Client: What chemical problem does this site on the plasmid maintenance system killer protein from Duganella pose?

Consultant: Its largely helical surface mixes small hydrophobic side chains with charged ones. A binder has to cover the former without burying the latter unpartnered. Nothing here is measured in a lab: structures and outcomes alike are computed.

Client: The target sequence is: MSFQAKEIRHKGLQRFWNSAGKDTSGISASKAKVTRAILVHLHTARSLDDLRGGLGVSKNFKQLSGHACRYSIEVNANWRITFDCADPHSGELTNIDLEDLHRRGGAKRH

The starting antibody Fv, numbered sequentially along each chain, is: VH: DVQLKQSGPGLVQPSQSLSITCTVSGFSSTSYNAHWVRQSPGKGLEWLGVIYDDGSTNYNAAFISRLTISKDNSKSQVFFKMNSLQANDTGIYYCGREYGDDFIDYWGQGTSVTVSS VL: DIQMTQTTSSLSASLGDRVTISCRASQDILGVLNWYQQKPDGTVKLLIYYAKLLASGVPSRFSGSGSGTDYSLTISNLEQEDIATYFCQQDFSDSSTFGGGTKLEIK

A model of the two together, with the target as the first chain:
């Protein structure tokens, strides 16, 4: 699996990736190492199964409800890295984003 | 094939500076990070620092006061300079390439450094 | 700093054996763990990156596993050229660290 930097839709996350983790101005600096580790797993994993194995259960890697090809990985309690993967064995990842779980994942509460 | 070739002196007197040049060949891009690692009889492998492709650096806190890593992209060279060497700085010094993936995929041949006192 | 511990400093095995070398991190490193081989002449090469991915040109008898804090390198069908010292490395934190190494000898 791999991705091109242009597929990172969140501009702060894209700058963070393009700077090899040095530019944290658009992300949480306290989670920079976790954020980079997740992105490197996305860039180097051989499959979605390989990605899940490398992240372990603590990052809550899951397919988003109601989406056939979109997945999420926890950065912290509020934020997730999300992405599309049409081919779980060899596909290029697209639409990589950094999303607030409380605004999106909990959309039905209130 | 990517190769890292190191140059520099093998014998250094106490309190003097060590300078090593690492020349990267077989790879046309300068978009890589370069690490320095040493091996000593008493401490095994120690990471010393990294220079990133944008020229910024990160040093092991134990060495930050006397270590400078720099580069010249036009010559595909990375420079290591460490001041105030002492006997316990004796060891083999390696440069290593990281192509943005948090591992060193190619290592230099090593520079054996003896600090006689 | 994250401490990397290889509790076995040396081990001896026969040709054709399966050997496992352990590495433990002092905190979770999310699989950002690499394995290196140092030959007796001092030559160092990458074997495994991200705990389990095989580096280019490395024989498939090498494999890596683990997550969190506990990692291992396995060598199946041990060969004479596998005489080396094996180091784990974390590059998860800003300051990378190495394990103490495990020297493998063929008896």
């Amino acid at each position: 699996m791999s991705f091109q930097a242009k597929e990172i839709r969140h501009k702060g996350l894209q700058r963070f990736w393009n700077s090899a983790g040095k530019d944290t101005s658009g992300i949480s600096a306290s989670k920079a190492k976790v954020t980079r580790a997740i992105l490197v797993h996305l860039h180097t994993a051989r499959s979605l199964d390989d990605l899940r194995g490398g992240l372990g259960v603590s990052k809550n890697f899951k397919q988003l409800s109601g989406h056939a090809c979109r997945y999420s990985i926890e950065v912290n309690a509020n934020w997730r890295i999300t992405f599309d993967c049409a081919d779980p064995h060899s596909g290029e990842l697209t639409n990589i984003d950094l999303e607030d779980l409380h605004r999106r994942g909990g959309a039905k509460r209130h | 094939d990517v190769q890292l070739k190191q140059s520099g002196p093998g014998l250094v007197q106490p309190s003097q500076s060590l300078s090593i040049t690492c020349t990267v060949s077989g790879f046309s891009s300068t978009s890589y990070n370069a690490h320095w690692v040493r091996q000593s009889p008493g401490k095994g492998l120690e990471w010393l620092g990294v220079i990133y492709d944008d020229g910024s650096t990160n040093y092991n806190a134990a060495f930050i006061s006397r270590l400078t890593i720099s580069k010249d992209n036009s010559k595909s060279q990375v420079f290591f300079k460490m001041n105030s060497l002492q006997a316990n700085d004796t060891g083999i010094y390696y440069c290593g390439r990281e192509y943005g993936d948090d591992f060193i995929d190619y290592w230099g041949q090593g520079t054996s450094v003896t600090v006689s006192s | 700093d994250i401490q990397m511990t290889q509790t076995t400093s040396s081990l001896s095995a026969s040709l054709g054996d399966r050997v496992t070398i352990s590495c433990r991190a002092s905190q979770d490193i999310l699989g950002v763990l690499n394995w290196y081989q140092q030959k007796p002449d001092g030559t160092v090469k990458l074997l495994i990156y991200y705990a389990k991915l095989l580096a280019s040109g490395v024989p498939s008898r090498f494999s890596g596993s683990g997550s969190g804090t506990d990692y291992s390198l396995t060598i199946s069908n041990l060969e004479q050229e596998d005489i080396a010292t094996y180091f784990c490395q974390q590059d998860f934190s800003d300051s990378s660290t190495f394990g103490g190494g495990t020297k493998l000898e063929i008896k």

This is our first incumbent, the best design so far. Light-chain Y50 rests on target V40, and light-chain L53 on target T44. Does combining Y50F and L53N favour binding or disfavour it?

Consultant: The prediction disfavours it, and no reliable pose emerges. Losing a hydroxyl or making the leucine polar could be responsible; the pair doesn't separate them.

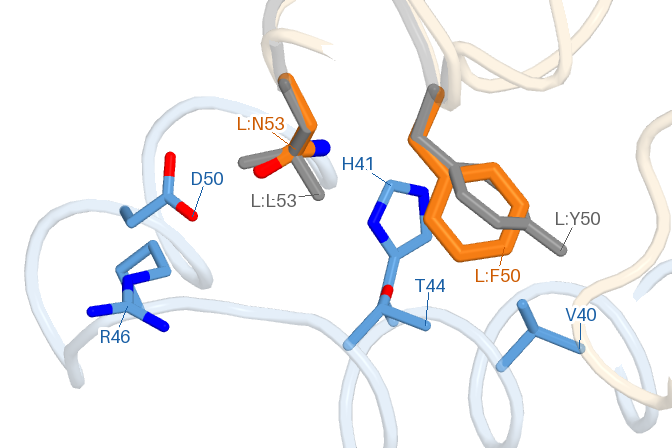
Light-chain Y50F and L53N, overlaid on the incumbent's pose near target V40 and T44, with old side chains gray, new ones orange and target residues blue. Here and below, any dashes link polar atoms that lie close in one sampled model; only those that persist from model to model count as bonds in the text.

Client: Heavy-chain Y52 has no stable contact, light-chain L53 meets target T44, and light-chain F92 lies against target K33 and V34. How would heavy-chain Y52F with light-chain L53N and F92Y change the interaction?

Consultant: It would weaken it, the prediction suggests, leaving the placement uncertain. Both light-chain substitutions add polarity at packing contacts, which may be costly.

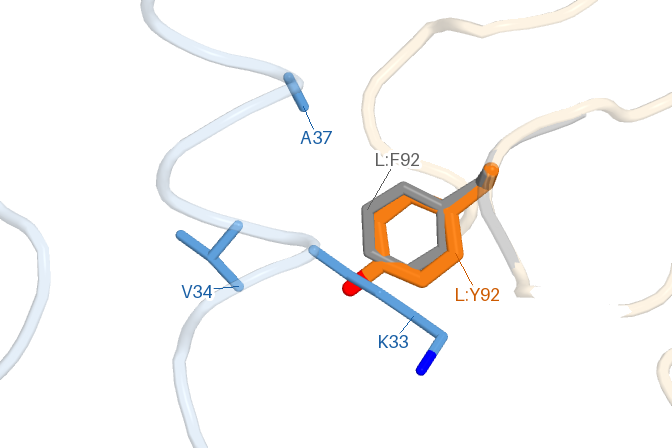
Light-chain F92Y, overlaid on the incumbent's pose beside target K33, V34 and A37.

Client: Light-chain Y50 covers target V40, F92 covers target K33 and V34, and light-chain S93 grazes that lysine. Tell me whether Y50F, F92Y and S93L together affect binding.

Consultant: They seem to: predicted binding weakens. With no dependable pose, contacts can't explain why.

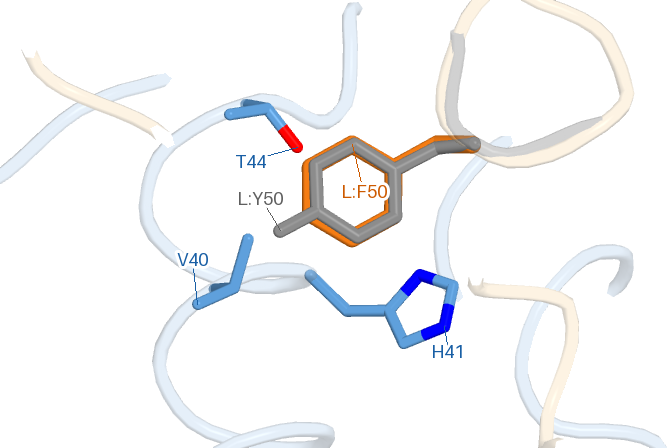
Light-chain Y50F, overlaid on the incumbent's pose near target V40, H41 and T44.

Client: What does light-chain F92D alone, replacing the ring against target K33 and V34, do to the strength of the complex?

Consultant: Weakens it, by prediction, and the pose becomes unreliable. Aspartate might pair with lysine, but it probably sacrifices hydrophobic cover of the valine and is costly to strip of water.

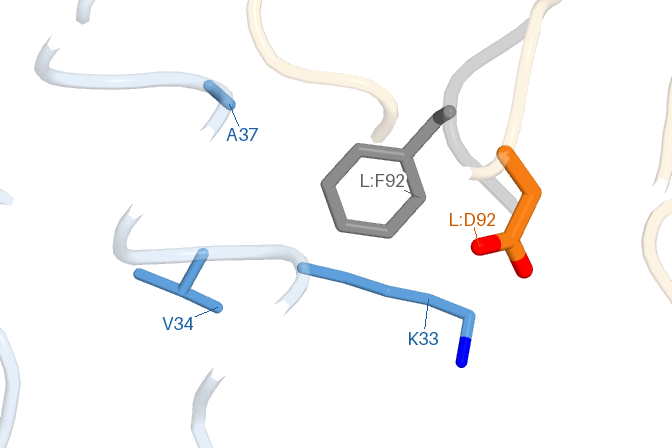
Light-chain F92D, overlaid on the incumbent's pose beside target K33, V34 and A37.

Client: Light-chain L30 nestles against target V34, A37 and K59, its backbone hydrogen-bonding to target H41. Does L30N, with light-chain L53N at the target T44 contact, favour binding?

Consultant: It is predicted to disfavour it, with no convincing pose. Asparagine approaches leucine in size, so the trouble may be polarity, at either position or both.

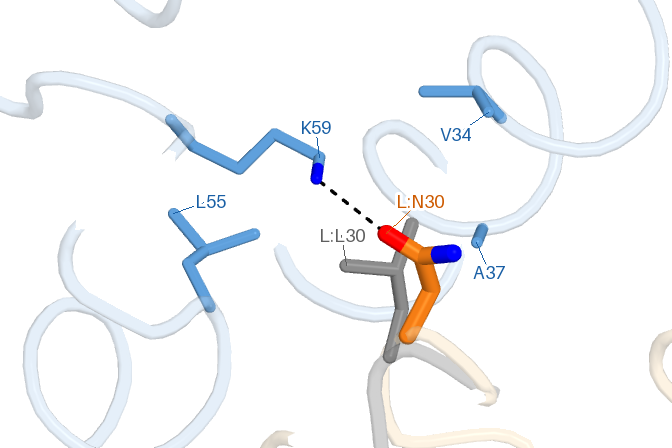
Light-chain L30N beside target V34, A37, L55 and K59.

Client: How would light-chain L30F alone, at that contact with target V34, A37 and K59, change the interaction?

Consultant: It would be expected to weaken it, and the placement is again uncertain. Phenylalanine is hydrophobic too, so I infer that shape matters: a broad, flat ring may not fit where a branched leucine does.

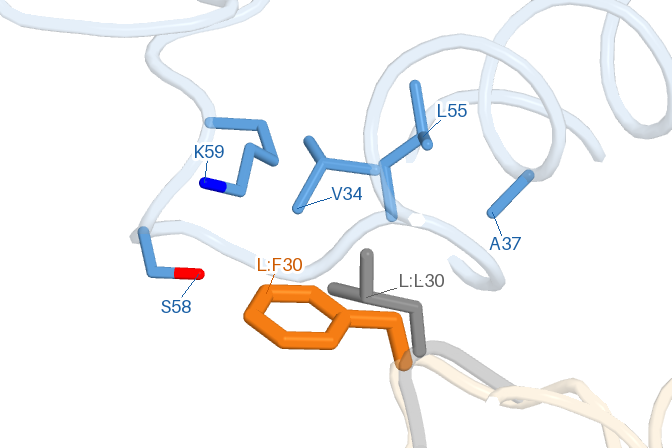
Light-chain L30F, overlaid on the incumbent's pose near target V34, A37 and K59.

Client: Tell me whether light-chain Y50W and F92Y affect binding, changing the rings on target V40 and on target K33 and V34.

Consultant: They appear to: modelled binding weakens, without a trustworthy pose. Both side chains grow, so crowding is possible, though neither can be singled out.

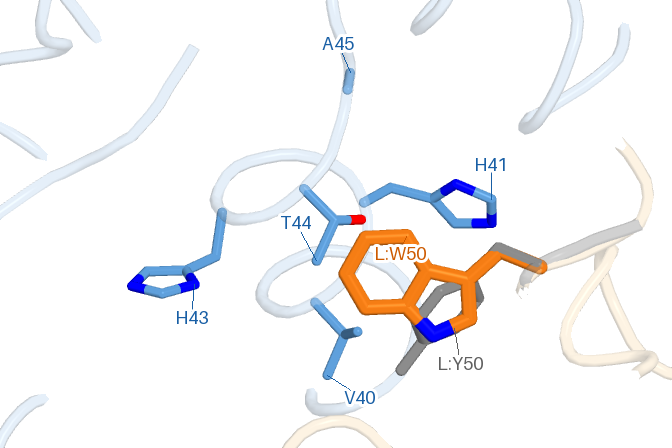
Light-chain Y50W, overlaid on the incumbent's pose near target V40, H41 and T44.

Client: What does light-chain F92L, at the target K33 and V34 contact, do to the strength of the complex?

Consultant: Strengthens it in the prediction, making this the incumbent. Leucine keeps both contacts, and light-chain D28 gains a hydrogen bond to target S58. Unlike aspartate, it preserves hydrophobic cover, and its smaller size may let neighbouring loops settle.

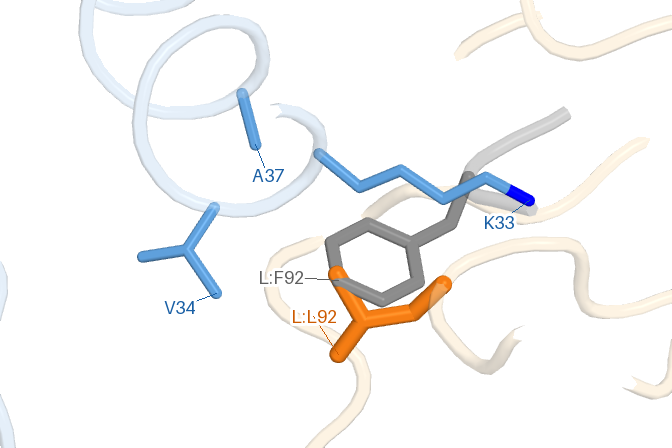
Light-chain F92L beside target K33, V34 and A37.

Client: In this incumbent, heavy-chain D101 forms a salt bridge with target R36, and light-chain K52 forms one with target D50. Does D101L with K52R favour binding or disfavour it?

Consultant: Favours it, as modelled, and both carry forward. Yet both bridges disappear: the leucine only brushes target A20, and the arginine target T44 and A45. These contacts don't explain the gain, though exposed salt bridges often contribute little because water competes for the charges.

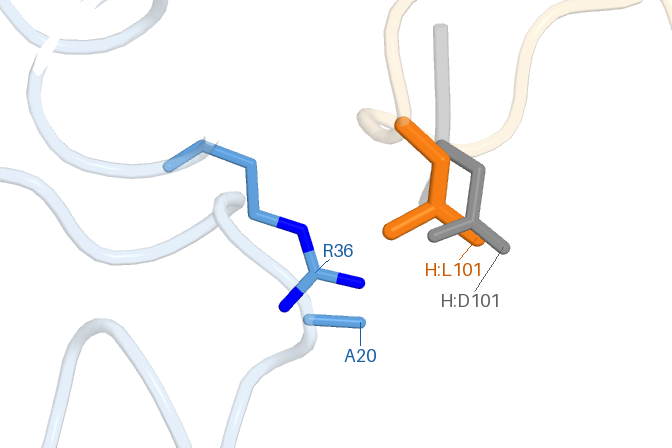
Heavy-chain D101L near target A20 and R36.

Client: Heavy-chain E98 has no lasting contact, and light-chain L92 sits on target K33 and V34. How would E98Q with L92F change the interaction?

Consultant: It would strengthen it, by prediction, giving a new incumbent. The glutamine makes no stable contact either, while the restored ring also reaches target A37. Heavy-chain D54 gains a salt bridge to target K22, the heavy-chain G100 backbone hydrogen-bonds to target R36, and light-chain L30 gains packing on target A37. Since leucine does better earlier, the ring may suit this altered background, or removing the glutamate's charge may supply the benefit.

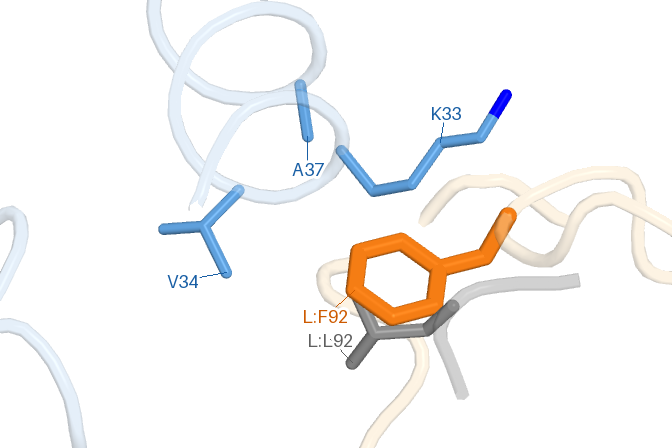
Light-chain L92F beside target K33, V34 and A37.

Client: Heavy-chain D102 makes a salt bridge with target R36. Light-chain L30 still meets target V34, A37, K59 and H41. Tell me whether D102E with L30Q affects binding.

Consultant: It seems to: predicted binding weakens sharply, and no credible pose remains. Glutamate keeps the charge but may overreach, while glutamine brings an amide to a hydrophobic contact. Either could be responsible.

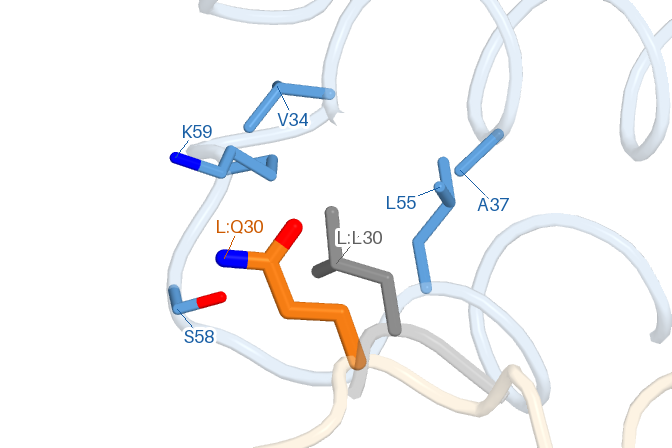
Light-chain L30Q, overlaid on the incumbent's pose near target V34, A37 and K59.

Client: What do light-chain Y50D and F92Y do to the strength of the complex? The present rings cover target V40 and target K33, V34 and A37, respectively.

Consultant: They weaken it greatly in the prediction, with the pose unresolved. A carboxylate against valine and a hydroxyl near the other hydrophobic patch could both be poorly accommodated.

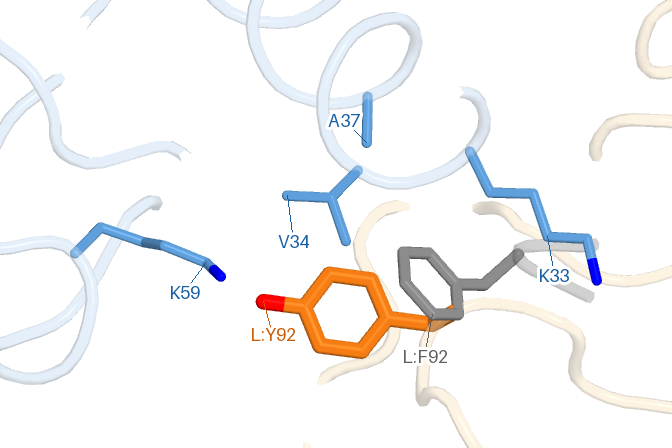
Light-chain F92Y beside target K33, V34, A37 and K59.

Client: At those same contacts, does light-chain Y50F with F92W favour binding or disfavour it?

Consultant: The prediction strongly disfavours it. Phenylalanine still covers target V40, but tryptophan keeps only target V34 and A37, losing K33. Heavy-chain D54, G100 and L101 also lose their holds on target K22, R36 and V40, respectively. The larger ring may shift the heavy chain, though the missing hydroxyl could matter too.

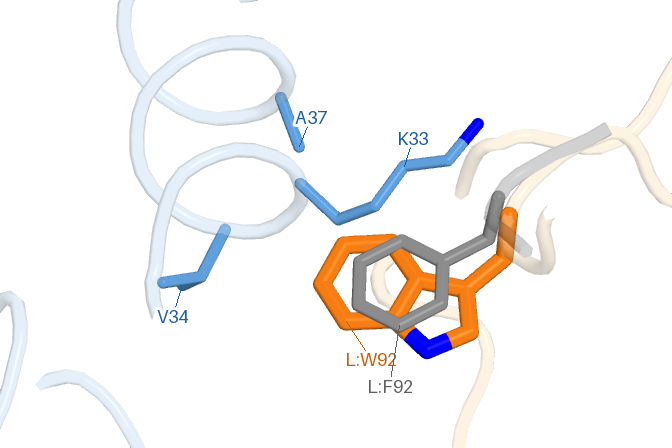
Light-chain F92W beside target K33, V34 and A37.

Client: Heavy-chain D54 pairs with target K22, and light-chain Y50 lies on target V40. How would D54Y with Y50R change the interaction?

Consultant: It would be expected to weaken it greatly. The binder adopts a different pose, with the new tyrosine against target N76 and A77 and the arginine skimming target D49. Removing a charge pair and an aromatic contact together probably destabilises the original arrangement.

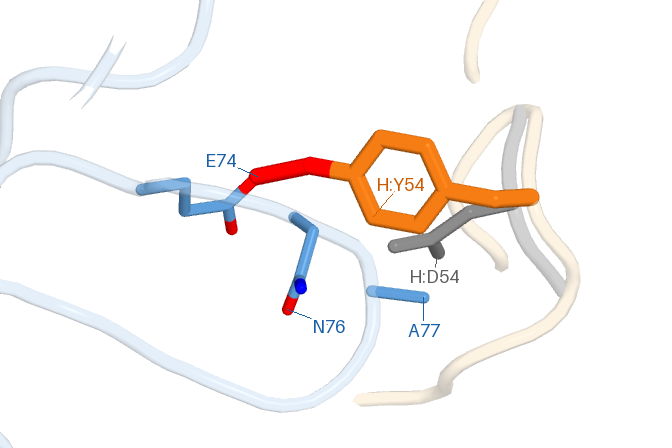
Heavy-chain D54Y near target E74, N76 and A77, with the incumbent overlaid on the new pose.

Client: Heavy-chain D54 bridges to target K22, which heavy-chain S56 grazes, and light-chain S93 brushes target K33. Tell me whether D54S, S56T and S93N together affect binding.

Consultant: They appear to: computed binding weakens. Neither new heavy-chain residue holds a contact, the asparagine still only brushes the lysine, and heavy-chain L101 leaves target V40. The lost salt bridge is a plausible cause, though it isn't isolated.

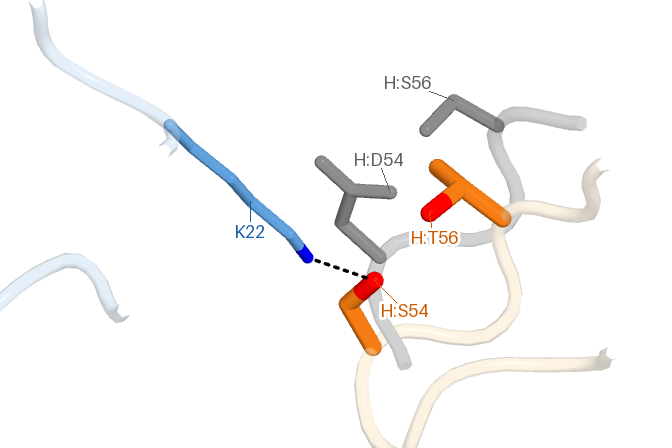
Heavy-chain D54S and S56T near target K22.

Client: Heavy-chain Y52 skims target K22, the heavy-chain G100 backbone bonds to target R36, and light-chain G31 lightly meets target H41 and G54. What do Y52R, G100V and G31S do to the strength of the complex?

Consultant: Strengthen it, as modelled, so all three enter the incumbent. The arginine has no stable contact, and the valine keeps the backbone bond. The serine fits against target G54 and hydrogen-bonds to its backbone, which glycine leaves accessible. Light-chain Y50 adds target T44, while heavy-chain L101 loses target V40. The serine's bond is a likely contributor, but the credit belongs to the set.

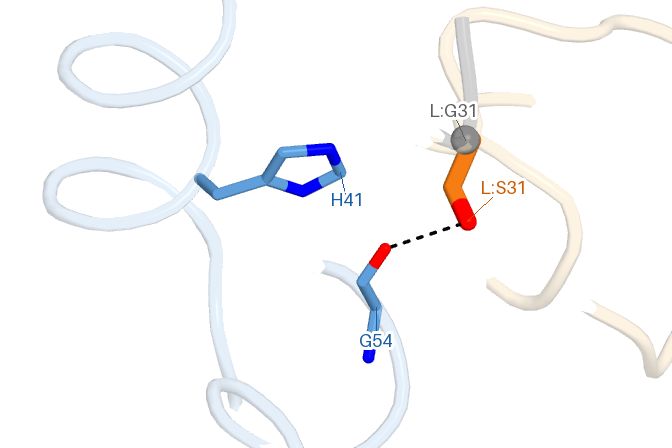
Light-chain G31S beside target H41 and G54.

Client: Heavy-chain L101 now rests on target T44, and light-chain D28 hydrogen-bonds to target S58. Light-chain R52 hydrogen-bonds to target H41 and forms a close salt bridge with target D50, despite the like charge of target R46 nearby. Does L101I with D28S and R52Y favour binding?

Consultant: It is predicted to disfavour it heavily. Isoleucine only grazes target R36, serine holds no contact, and tyrosine merely brushes target A45, R46 and D50. Light-chain Y50 also loses target T44. The lost polar bonds and packing probably outweigh any relief from charge repulsion.

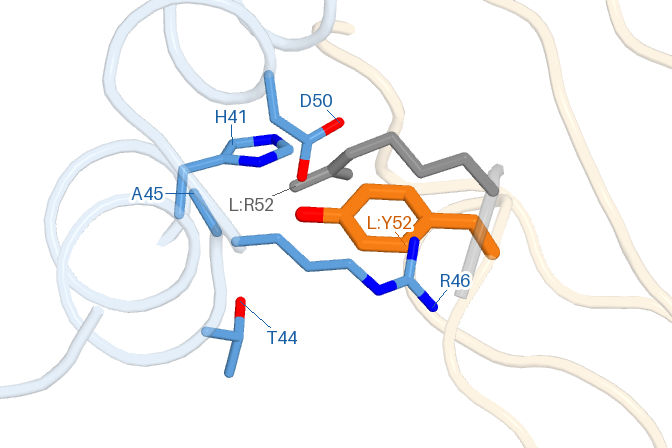
Light-chain R52Y near target H41, T44, A45, R46 and D50.

Client: Which design is best overall?

Consultant: The one with heavy-chain Y52R, E98Q, G100V and D101L and light-chain G31S and K52R. Its predicted binding is far better than the start's, with a confidently modelled interface.

Its sequence is: VH: DVQLKQSGPGLVQPSQSLSITCTVSGFSSTSYNAHWVRQSPGKGLEWLGVIRDDGSTNYNAAFISRLTISKDNSKSQVFFKMNSLQANDTGIYYCGRQYVLDFIDYWGQGTSVTVSS VL: DIQMTQTTSSLSASLGDRVTISCRASQDILSVLNWYQQKPDGTVKLLIYYARLLASGVPSRFSGSGSGTDYSLTISNLEQEDIATYFCQQDFSDSSTFGGGTKLEIK

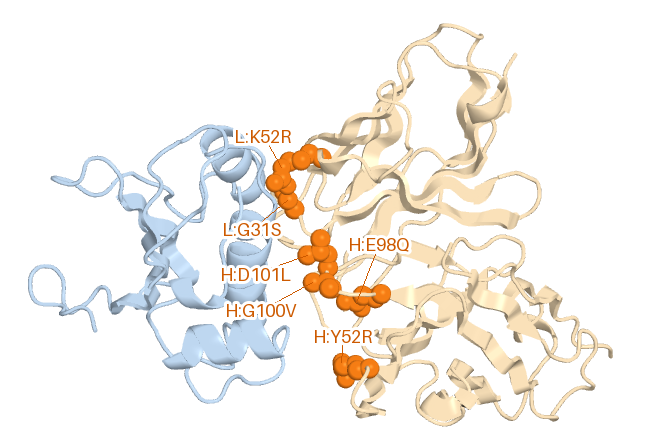
The whole final complex, with the target pale blue, the binder pale orange and side chains that differ from the start as orange spheres.

Client: What does this target want from a binder?

Consultant: The predictions favour a closely fitted hydrophobic centre. Light-chain L30, V32 and F92 cover the patch around target V34 and A37, with leucine also suiting light-chain position 92. Light-chain Y50 covers target V40 and T44, joined at T44 by light-chain L53 and heavy-chain L101.

Around that centre, they favour matched polar partners. Heavy-chain D53 and D54 pair with target K22, heavy-chain D102 with target R36, light-chain D94 with target K33, and light-chain R52 with target D50. Hydrogen bonds join light-chain D28 to target S58, light-chain S31 to target G54, and the heavy-chain V100 backbone to target R36. Not every salt bridge seems necessary, since heavy-chain D101 gives way in an improved variant.

On single substitutions, the predictions advise against aspartate at light-chain position 92 and phenylalanine at light-chain position 30. On combined substitutions, and so less firmly, they discourage polar replacements for light-chain L30 and L53, larger rings at light-chain position 92, replacing light-chain Y50, and removing the charge from heavy-chain D54 or light-chain R52.